Client: The target is [Ribosomal protein bS18]-alanine N-acetyltransferase from Chloroflexota.

Target sequence: MASEDISAVLEIDQVSFSNPWPERSYRYELAENPAAQLFVAKLDDGALIAYLGYWLIGDEVHISTFAVHPEFRRQGIGENLLKNALADAAKRGAQVATLEVRASNEAAIKLYGKLGFKVGGSLEGYYHDNDEEAILMSMNGGLAQFSETSQ

Starting minibinder: QPPNPLQVKLFALGEYAERRGNVELAVRYFELFAASGDPEDDTPEIRRLKEEARRYVEEQRRAAQ

Co-folded model of the target and the binder:
Amino acid sequence: MASEDISAVLEIDQVSFSNPWPERSYRYELAENPAAQLFVAKLDDGALIAYLGYWLIGDEVHISTFAVHPEFRRQGIGENLLKNALADAAKRGAQVATLEVRASNEAAIKLYGKLGFKVGGSLEGYYHDNDEEAILMSMNGGLAQFSETSQ
Amino acid sequence: QPPNPLQVKLFALGEYAERRGNVELAVRYFELFAASGDPEDDTPEIRRLKEEARRYVEEQRRAAQ
């Protein structure tokens, strides 16, 4: 992700989340957060259709933000982007991956389970719009498989 | 105004790491939380939490040295 991508990211963010990140948060992540990595997927014409951010601290990577443009969902784009991000994190030394997801987001939970994430905990009242619980999911080990396939 | 989701997540992850006994991970998330956002946009509650996070980080780093 480059700073010129932020406008397209914000457009997807606003239609994807009830409480989207403000622009200054994306600028901070690109310029000031040493733990952050930010990825984009683009069409051949340069149109941005998905993005993913993570935080890598020690050997634990946390997926910080992740969305696919509504018109491009359910085409494997999100799965591929997540696999590529996990491969990158594994090359940087990640051995544990974590994320949170709305308890009501059954499609995302199913996708993460397919990739090897397991439910490990929850954060009560995490989502401020409706006080919905966040399901914490983790993949403990196995990230090397993503790095090995990219060799 | 709703709280900045990035700040909420950083603080929540710091607390969760602390509850798991992973002090080093908690320190790093609380450091990221304290440095996050624009101080001019922080609510009074966020400012208090940042002060608490900074104190926690200082205490744990001194204990480790």

Consultant: All structures and effects here come from comparing computed models of the complex, not from measurements.

Client: What does P2->V + A35->N do to the binder?

Consultant: Predicted affinity is essentially unchanged, so the starting design remains the parent. Before and after, loop position 2 only grazes target N19, and position 35 in helix 2 only grazes target Y28, which probably leaves little to gain or lose.

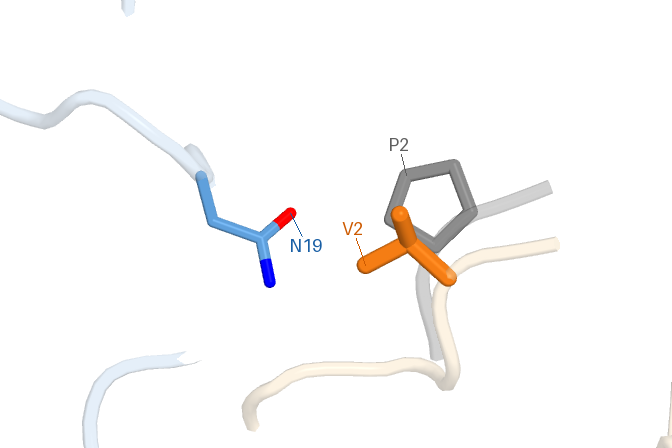
P2->V beside target N19, with the old side chain gray, the new one orange and target residues blue. Dashes in these pictures mark polar contacts in a single prediction; only those that persist from model to model count as bonds in the text.

Client: What about K9->I + L10->F in helix 1?

Consultant: Predicted affinity decreases sharply. In the parent, K9 forms a salt bridge with target E100 and hydrogen-bonds to the backbone of target S64, while L10 rests against target W55. Isoleucine cannot make those polar bonds, but the candidate has no reliable modelled placement, so the cause is uncertain.

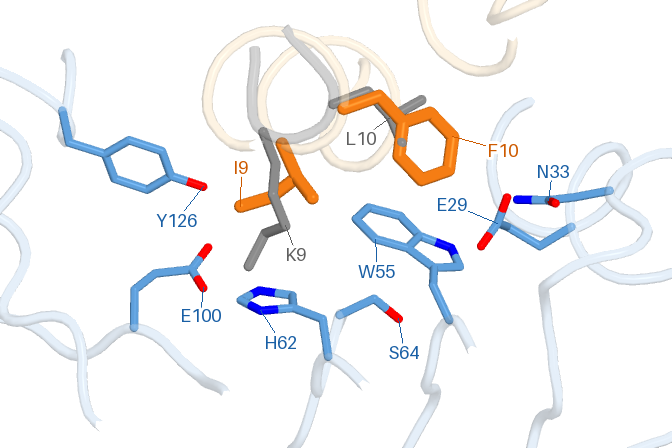
K9->I + L10->F laid onto the parent's pose, near target W55, S64 and E100.

Client: And K9->Q + A63->R?

Consultant: This is predicted to improve binding and becomes the parent. Binder Q9 keeps the backbone bond to target S64 and the contact with W55, trading the salt bridge for hydrogen bonds to target E100 and W21. A neutral amide apparently suits this polar site. Binder position 63, in helix 3, makes no lasting contact, though its contribution cannot be separated.

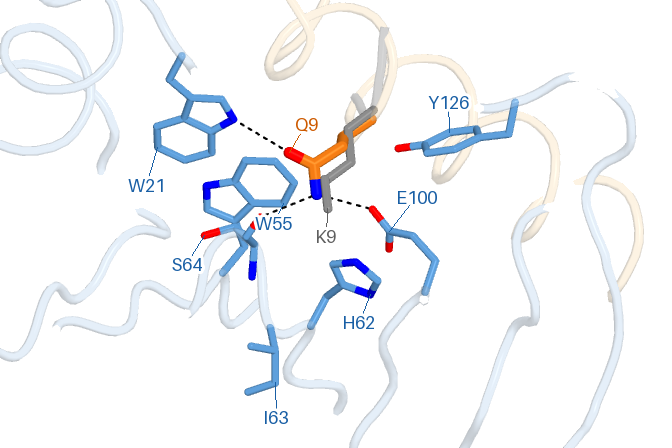
K9->Q among target W21, W55, S64 and E100.

Client: How does P2->L + A12->F fare?

Consultant: It is expected to be a much weaker binder. Binder F12 reaches target L123 as well as Y126, but position 2 lets go of target N19, and binder P3 loses target H128. The bulky ring may disturb the helix's seating, or the loop may need proline's rigidity.

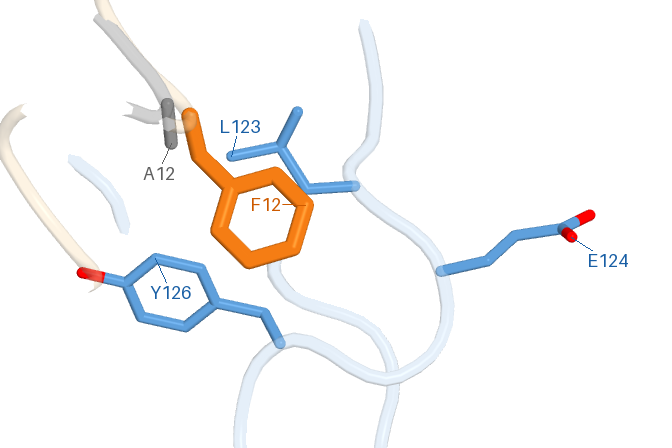
A12->F beside target L123, E124 and Y126.

Client: What happens with R20->K + D38->E?

Consultant: The pair is predicted to destabilize the complex severely. The parent's R20 and D38 form salt bridges with target E60 and R24, respectively. Both substitutions preserve charge, yet the candidate cannot be placed with confidence, so contacts do not explain the drop.

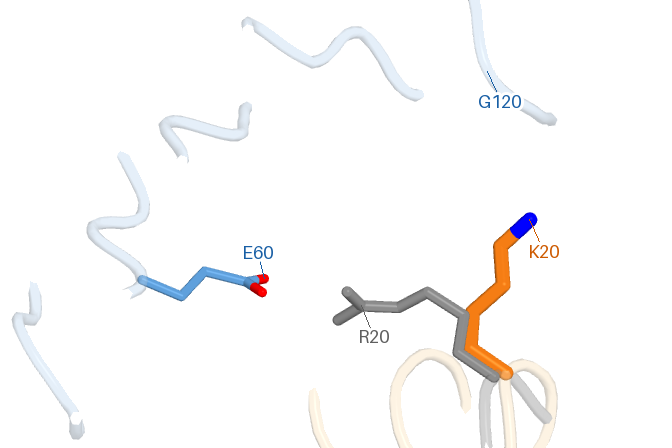
R20->K laid onto the parent's pose, near target E60 and G120.

Client: And R19->Y + R20->Y?

Consultant: Predicted affinity decreases. Neither tyrosine engages the target steadily, so the binder gives up R19's light touch on target L123 and R20's salt bridge to target E60. Either substitution could be responsible.

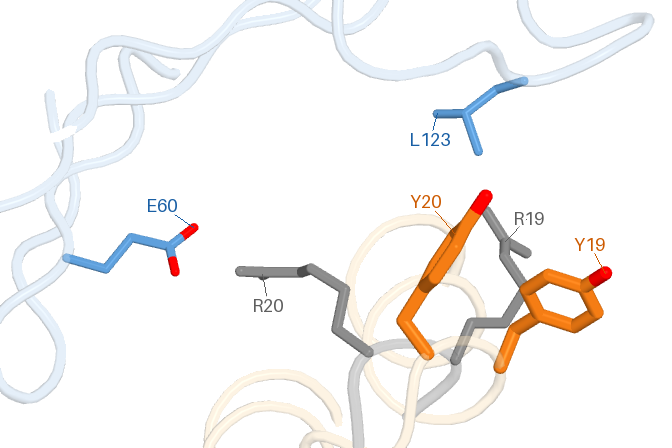
R19->Y + R20->Y with target E60 and L123.

Client: What does L6->M + R20->K + R28->G give?

Consultant: It is expected to be a stronger binder, and all three carry forward. Binder M6 lies against target W21, S25, E29 and W55, as leucine did, and its flexible chain may fit them better. Binder G28 keeps little contact with target I57, and K20 loses the bridge to target E60, which binder L25 now touches. That bridge therefore seems dispensable here, though no single substitution can take the credit.

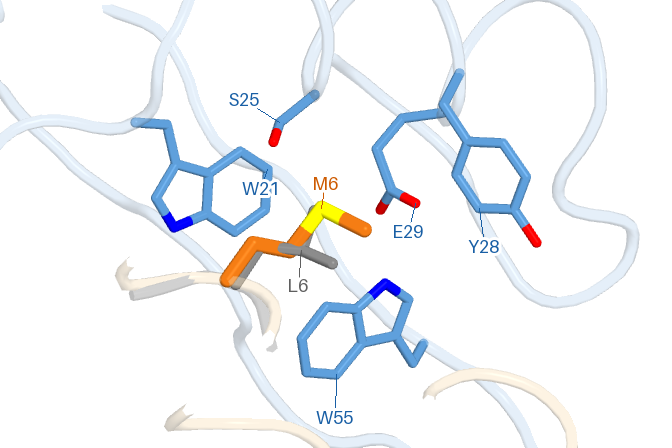
L6->M among target W21, S25, E29 and W55.

Client: How about Q9->K + D38->S?

Consultant: Predicted binding stays about level, and the parent is kept. Binder K9 holds the backbone bond to target S64 and meets target E100 through a salt bridge, suggesting that lysine and glutamine both serve here. Binder position 38 has no steady contact either way. Elsewhere, binder L32 gains target A35 and I57, while binder P3 loses target H128.

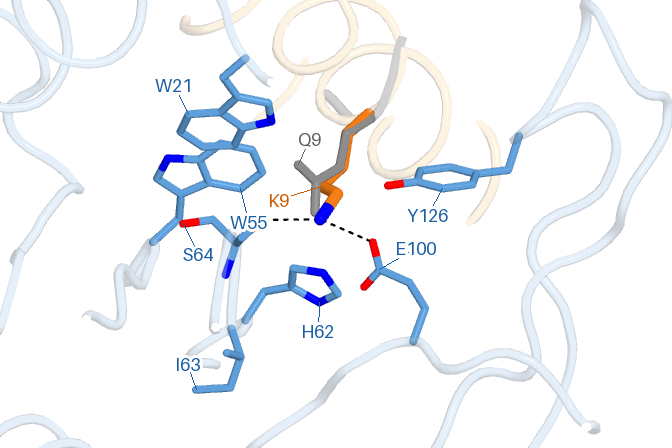
Q9->K among target W55, S64, E100 and Y126.

Client: And Q9->Y + L13->A + E24->S?

Consultant: This is predicted to impair binding greatly, with no trustworthy placement. Tyrosine may be too bulky where binder Q9 bonds to target S64 and E100, and alanine would remove much of the hydrophobic surface binder L13 offers target W55 and H62. The parent's E24 only skims target I57 and G58.

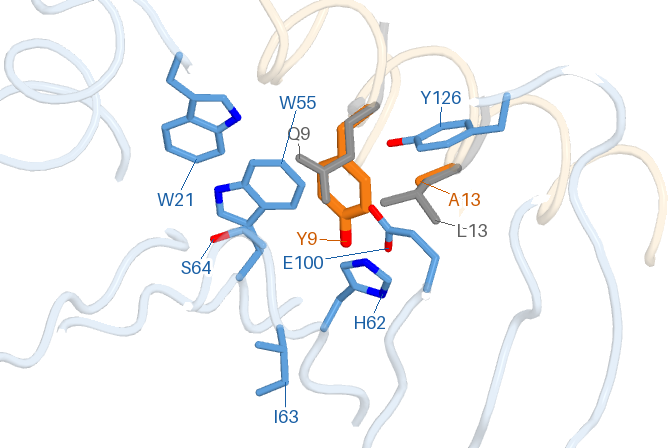
Q9->Y + L13->A laid onto the parent's pose, near target W55, H62, S64 and E100.

Client: What comes of Q9->L + E24->D + G28->S?

Consultant: Predicted affinity decreases steeply. Binder L9 still meets target W55, E100 and Y126, but its hydrocarbon side chain cannot hydrogen-bond to target S64 or E100, a plausible cost. Binder D24 has no steady partner, and closer contact between binder S28 and target I57 does not rescue the candidate.

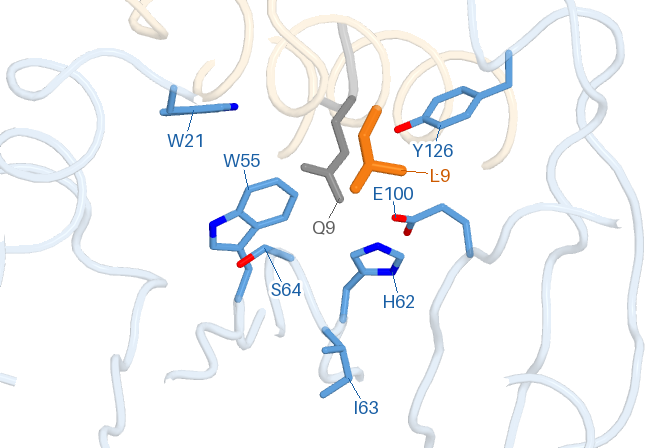
Q9->L among target W55, S64, E100 and Y126.

Client: What about Q1->S + F33->L?

Consultant: The pair is predicted to stabilize the complex, giving a new parent. Neither position contacts the target steadily, before or after, so the effect is probably indirect. Binder L32, S36 and D41 gain contacts with target A35, Y28 and R24, respectively, while binder Y29 leaves target W55. Perhaps the smaller residue at 33 lets helix 2 settle differently.

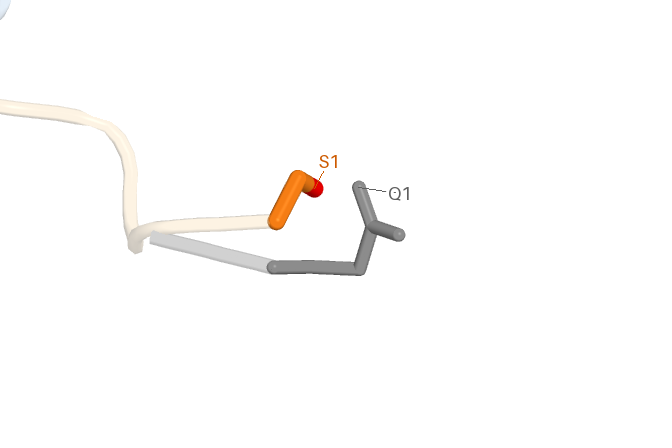
Q1->S, with no target residue near enough to draw.

Client: And P2->Y + L32->F?

Consultant: A much weaker binder is expected. Binder F32 adds target N33 and W55 to its contacts with A35 and I57, while binder Y2 only brushes target N19, where proline sat snugly. The added contacts may reflect crowding, or the loss may come from the loop.

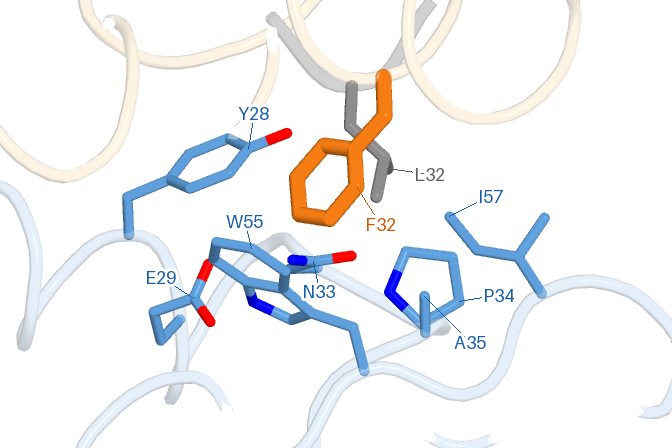
L32->F among target N33, A35, W55 and I57.

Client: How does P5->A + A35->I compare?

Consultant: It is predicted to impair binding. The parent's P5 ring rests on target N19 and W21, whereas alanine scarcely reaches W21. Binder I35 gains target P34 and a backbone hydrogen bond with target Y28, but binder N4 loses target P22 and S25. The looser start of helix 1 may outweigh those gains.

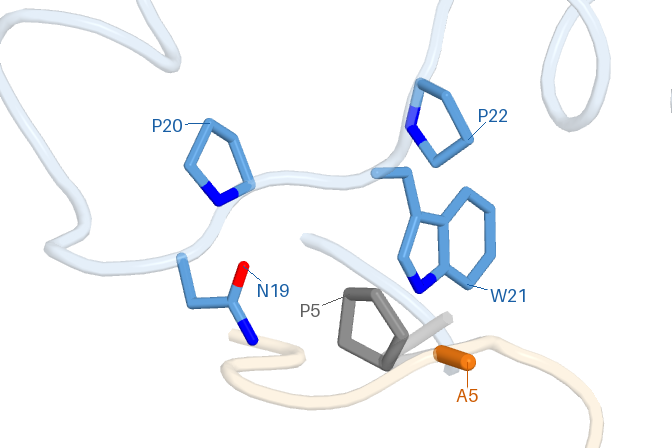
P5->A beside target N19, P20, W21 and P22.

Client: What does Q9->L + R19->M do?

Consultant: Predicted affinity decreases. Binder L9 keeps glutamine's neighbours but loses its hydrogen bonds to target S64 and E100, and M19 loses faint contact with target S122 and L123. Binder S1 now bonds to target S64 and E100, apparently without compensating, as binder N4 and P5 lose contacts.

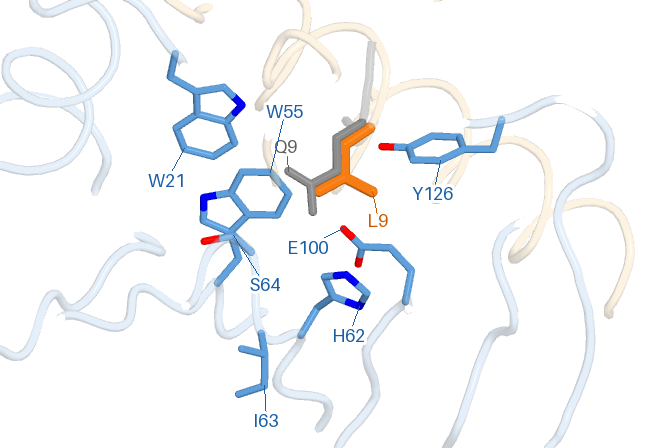
Q9->L with target W55, S64, E100 and Y126.

Client: And P5->Y + A12->L + S36->F?

Consultant: Together they are predicted to destabilize the complex greatly. Binder Y5 only skims target N19 and W21, and binder N4 loses target P22 and S25. Binder L12 keeps target Y126, while F36 reaches target S25 as well as Y28. With both a small and a large replacement at position 5 in losing candidates, proline's shape may matter, though neither is isolated.

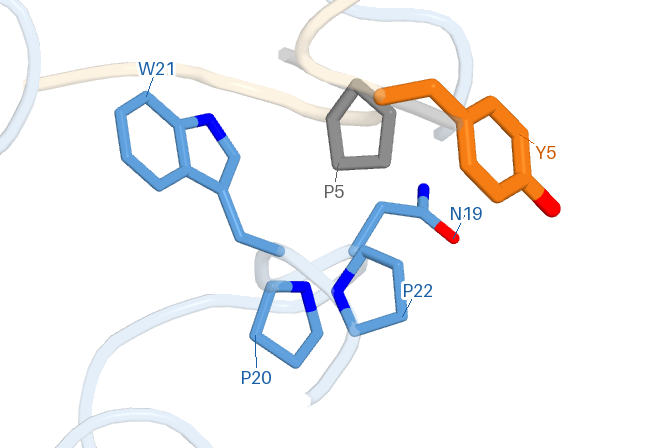
P5->Y beside target N19, P20, W21 and P22.

Client: How about Y16->V + R19->L + L32->M?

Consultant: This is expected to be a weaker binder. Binder V16 keeps target L136 but loses target L123 and the hydrogen bond to the G120 backbone, presumably for lack of tyrosine's reach and hydroxyl. Binder L19 has no steady contact, and M32 trades target A35 for N33 and W55. The binder's N-terminal contacts also rearrange, blurring the cause.

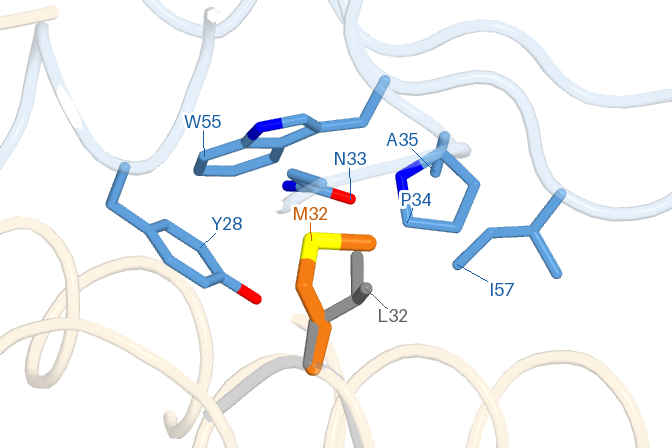
L32->M among target N33, A35, W55 and I57.

Client: What happens with P3->G + Y29->V?

Consultant: It is predicted to impair binding. The parent's P3 leans on target H128, whereas glycine makes only glancing contacts, and binder V29 retains target I57. The pose shifts, with binder N4 leaving target P22 and S25, and binder P5 leaving target N19. Glycine may make the loop too flexible.

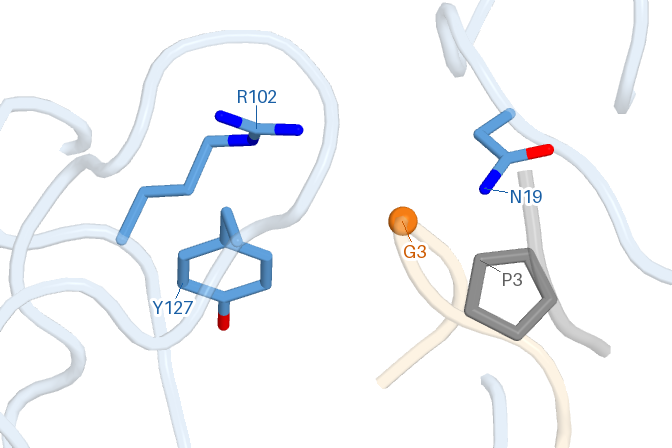
P3->G near target N19, R102 and Y127, with the old binder laid onto the new pose.

Client: And N4->L + M6->L?

Consultant: Predicted affinity decreases. Binder L4 gives up target P22 and the hydrogen bond to S25, instead meeting target Y126 and H128 and making a backbone bond with W21. Binder L6 also loses target S25, and P5 comes away from target N19 and W21. Asparagine's polar side chain may help position this stretch.

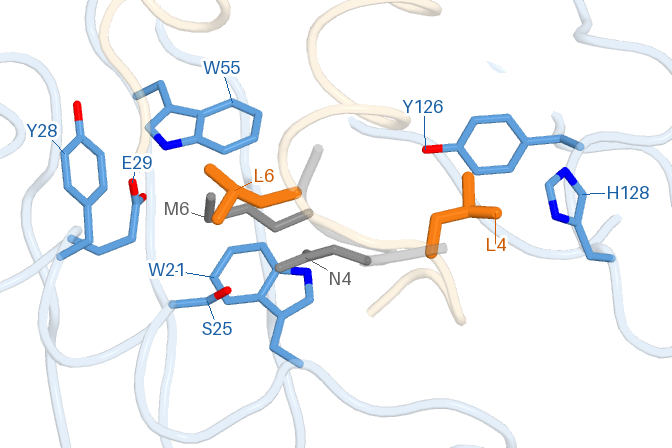
N4->L + M6->L with target W21, S25, W55, Y126 and H128.

Client: What about Q9->I + L10->A?

Consultant: A far weaker binder is expected. Binder I9 stays against target W55, E100 and Y126 without glutamine's hydrogen bonds, again suggesting that this site favors a donor. Binder A10 still touches target W55 but has less hydrophobic surface to offer, which may add to the loss.

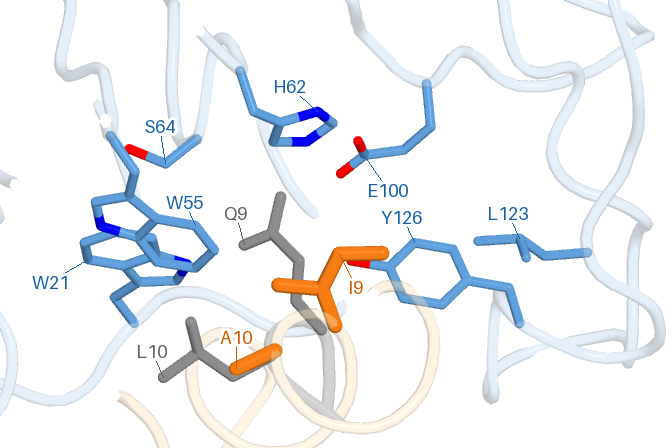
Q9->I + L10->A among target W55, S64, E100 and Y126.

Client: Which design is best overall?

Consultant: The parent carrying Q1->S + L6->M + K9->Q + R20->K + R28->G + F33->L + A63->R. It is predicted to bind far better than the start, with a confidently modelled interface.

Final sequence: SPPNPMQVQLFALGEYAERKGNVELAVGYFELLAASGDPEDDTPEIRRLKEEARRYVEEQRRRAQ

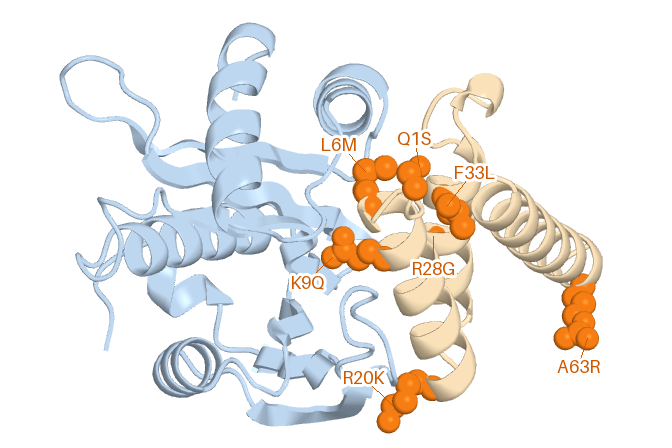
The final complex, with the target pale blue, the binder pale orange and side chains that differ from the start as orange spheres.

Client: What does this target want from a binder?

Consultant: The predictions favor a hydrogen-bond donor, glutamine or lysine, at binder position 9, reaching target E100 and the S64 backbone. Around it, hydrophobic binder residues M6, L10 and L13 cover target W55. They also favor a small A12 against target Y126, and Y16 reaching target G120, L123 and L136.

At the binder's N-terminus, they favor prolines at 2, 3 and 5, against target N19, H128 and W21, with binder N4 bonding to target S25. In helix 2, binder L25, Y29 and L32 form a hydrophobic face around target I57, while the salt bridge to target E60 appears optional.

They argue against aliphatic or aromatic residues at binder position 9, bulk at 12, replacing the prolines, N4 or L32, and shrinking 10, 13 or 16. Because every candidate combines substitutions, each of these preferences remains an inference.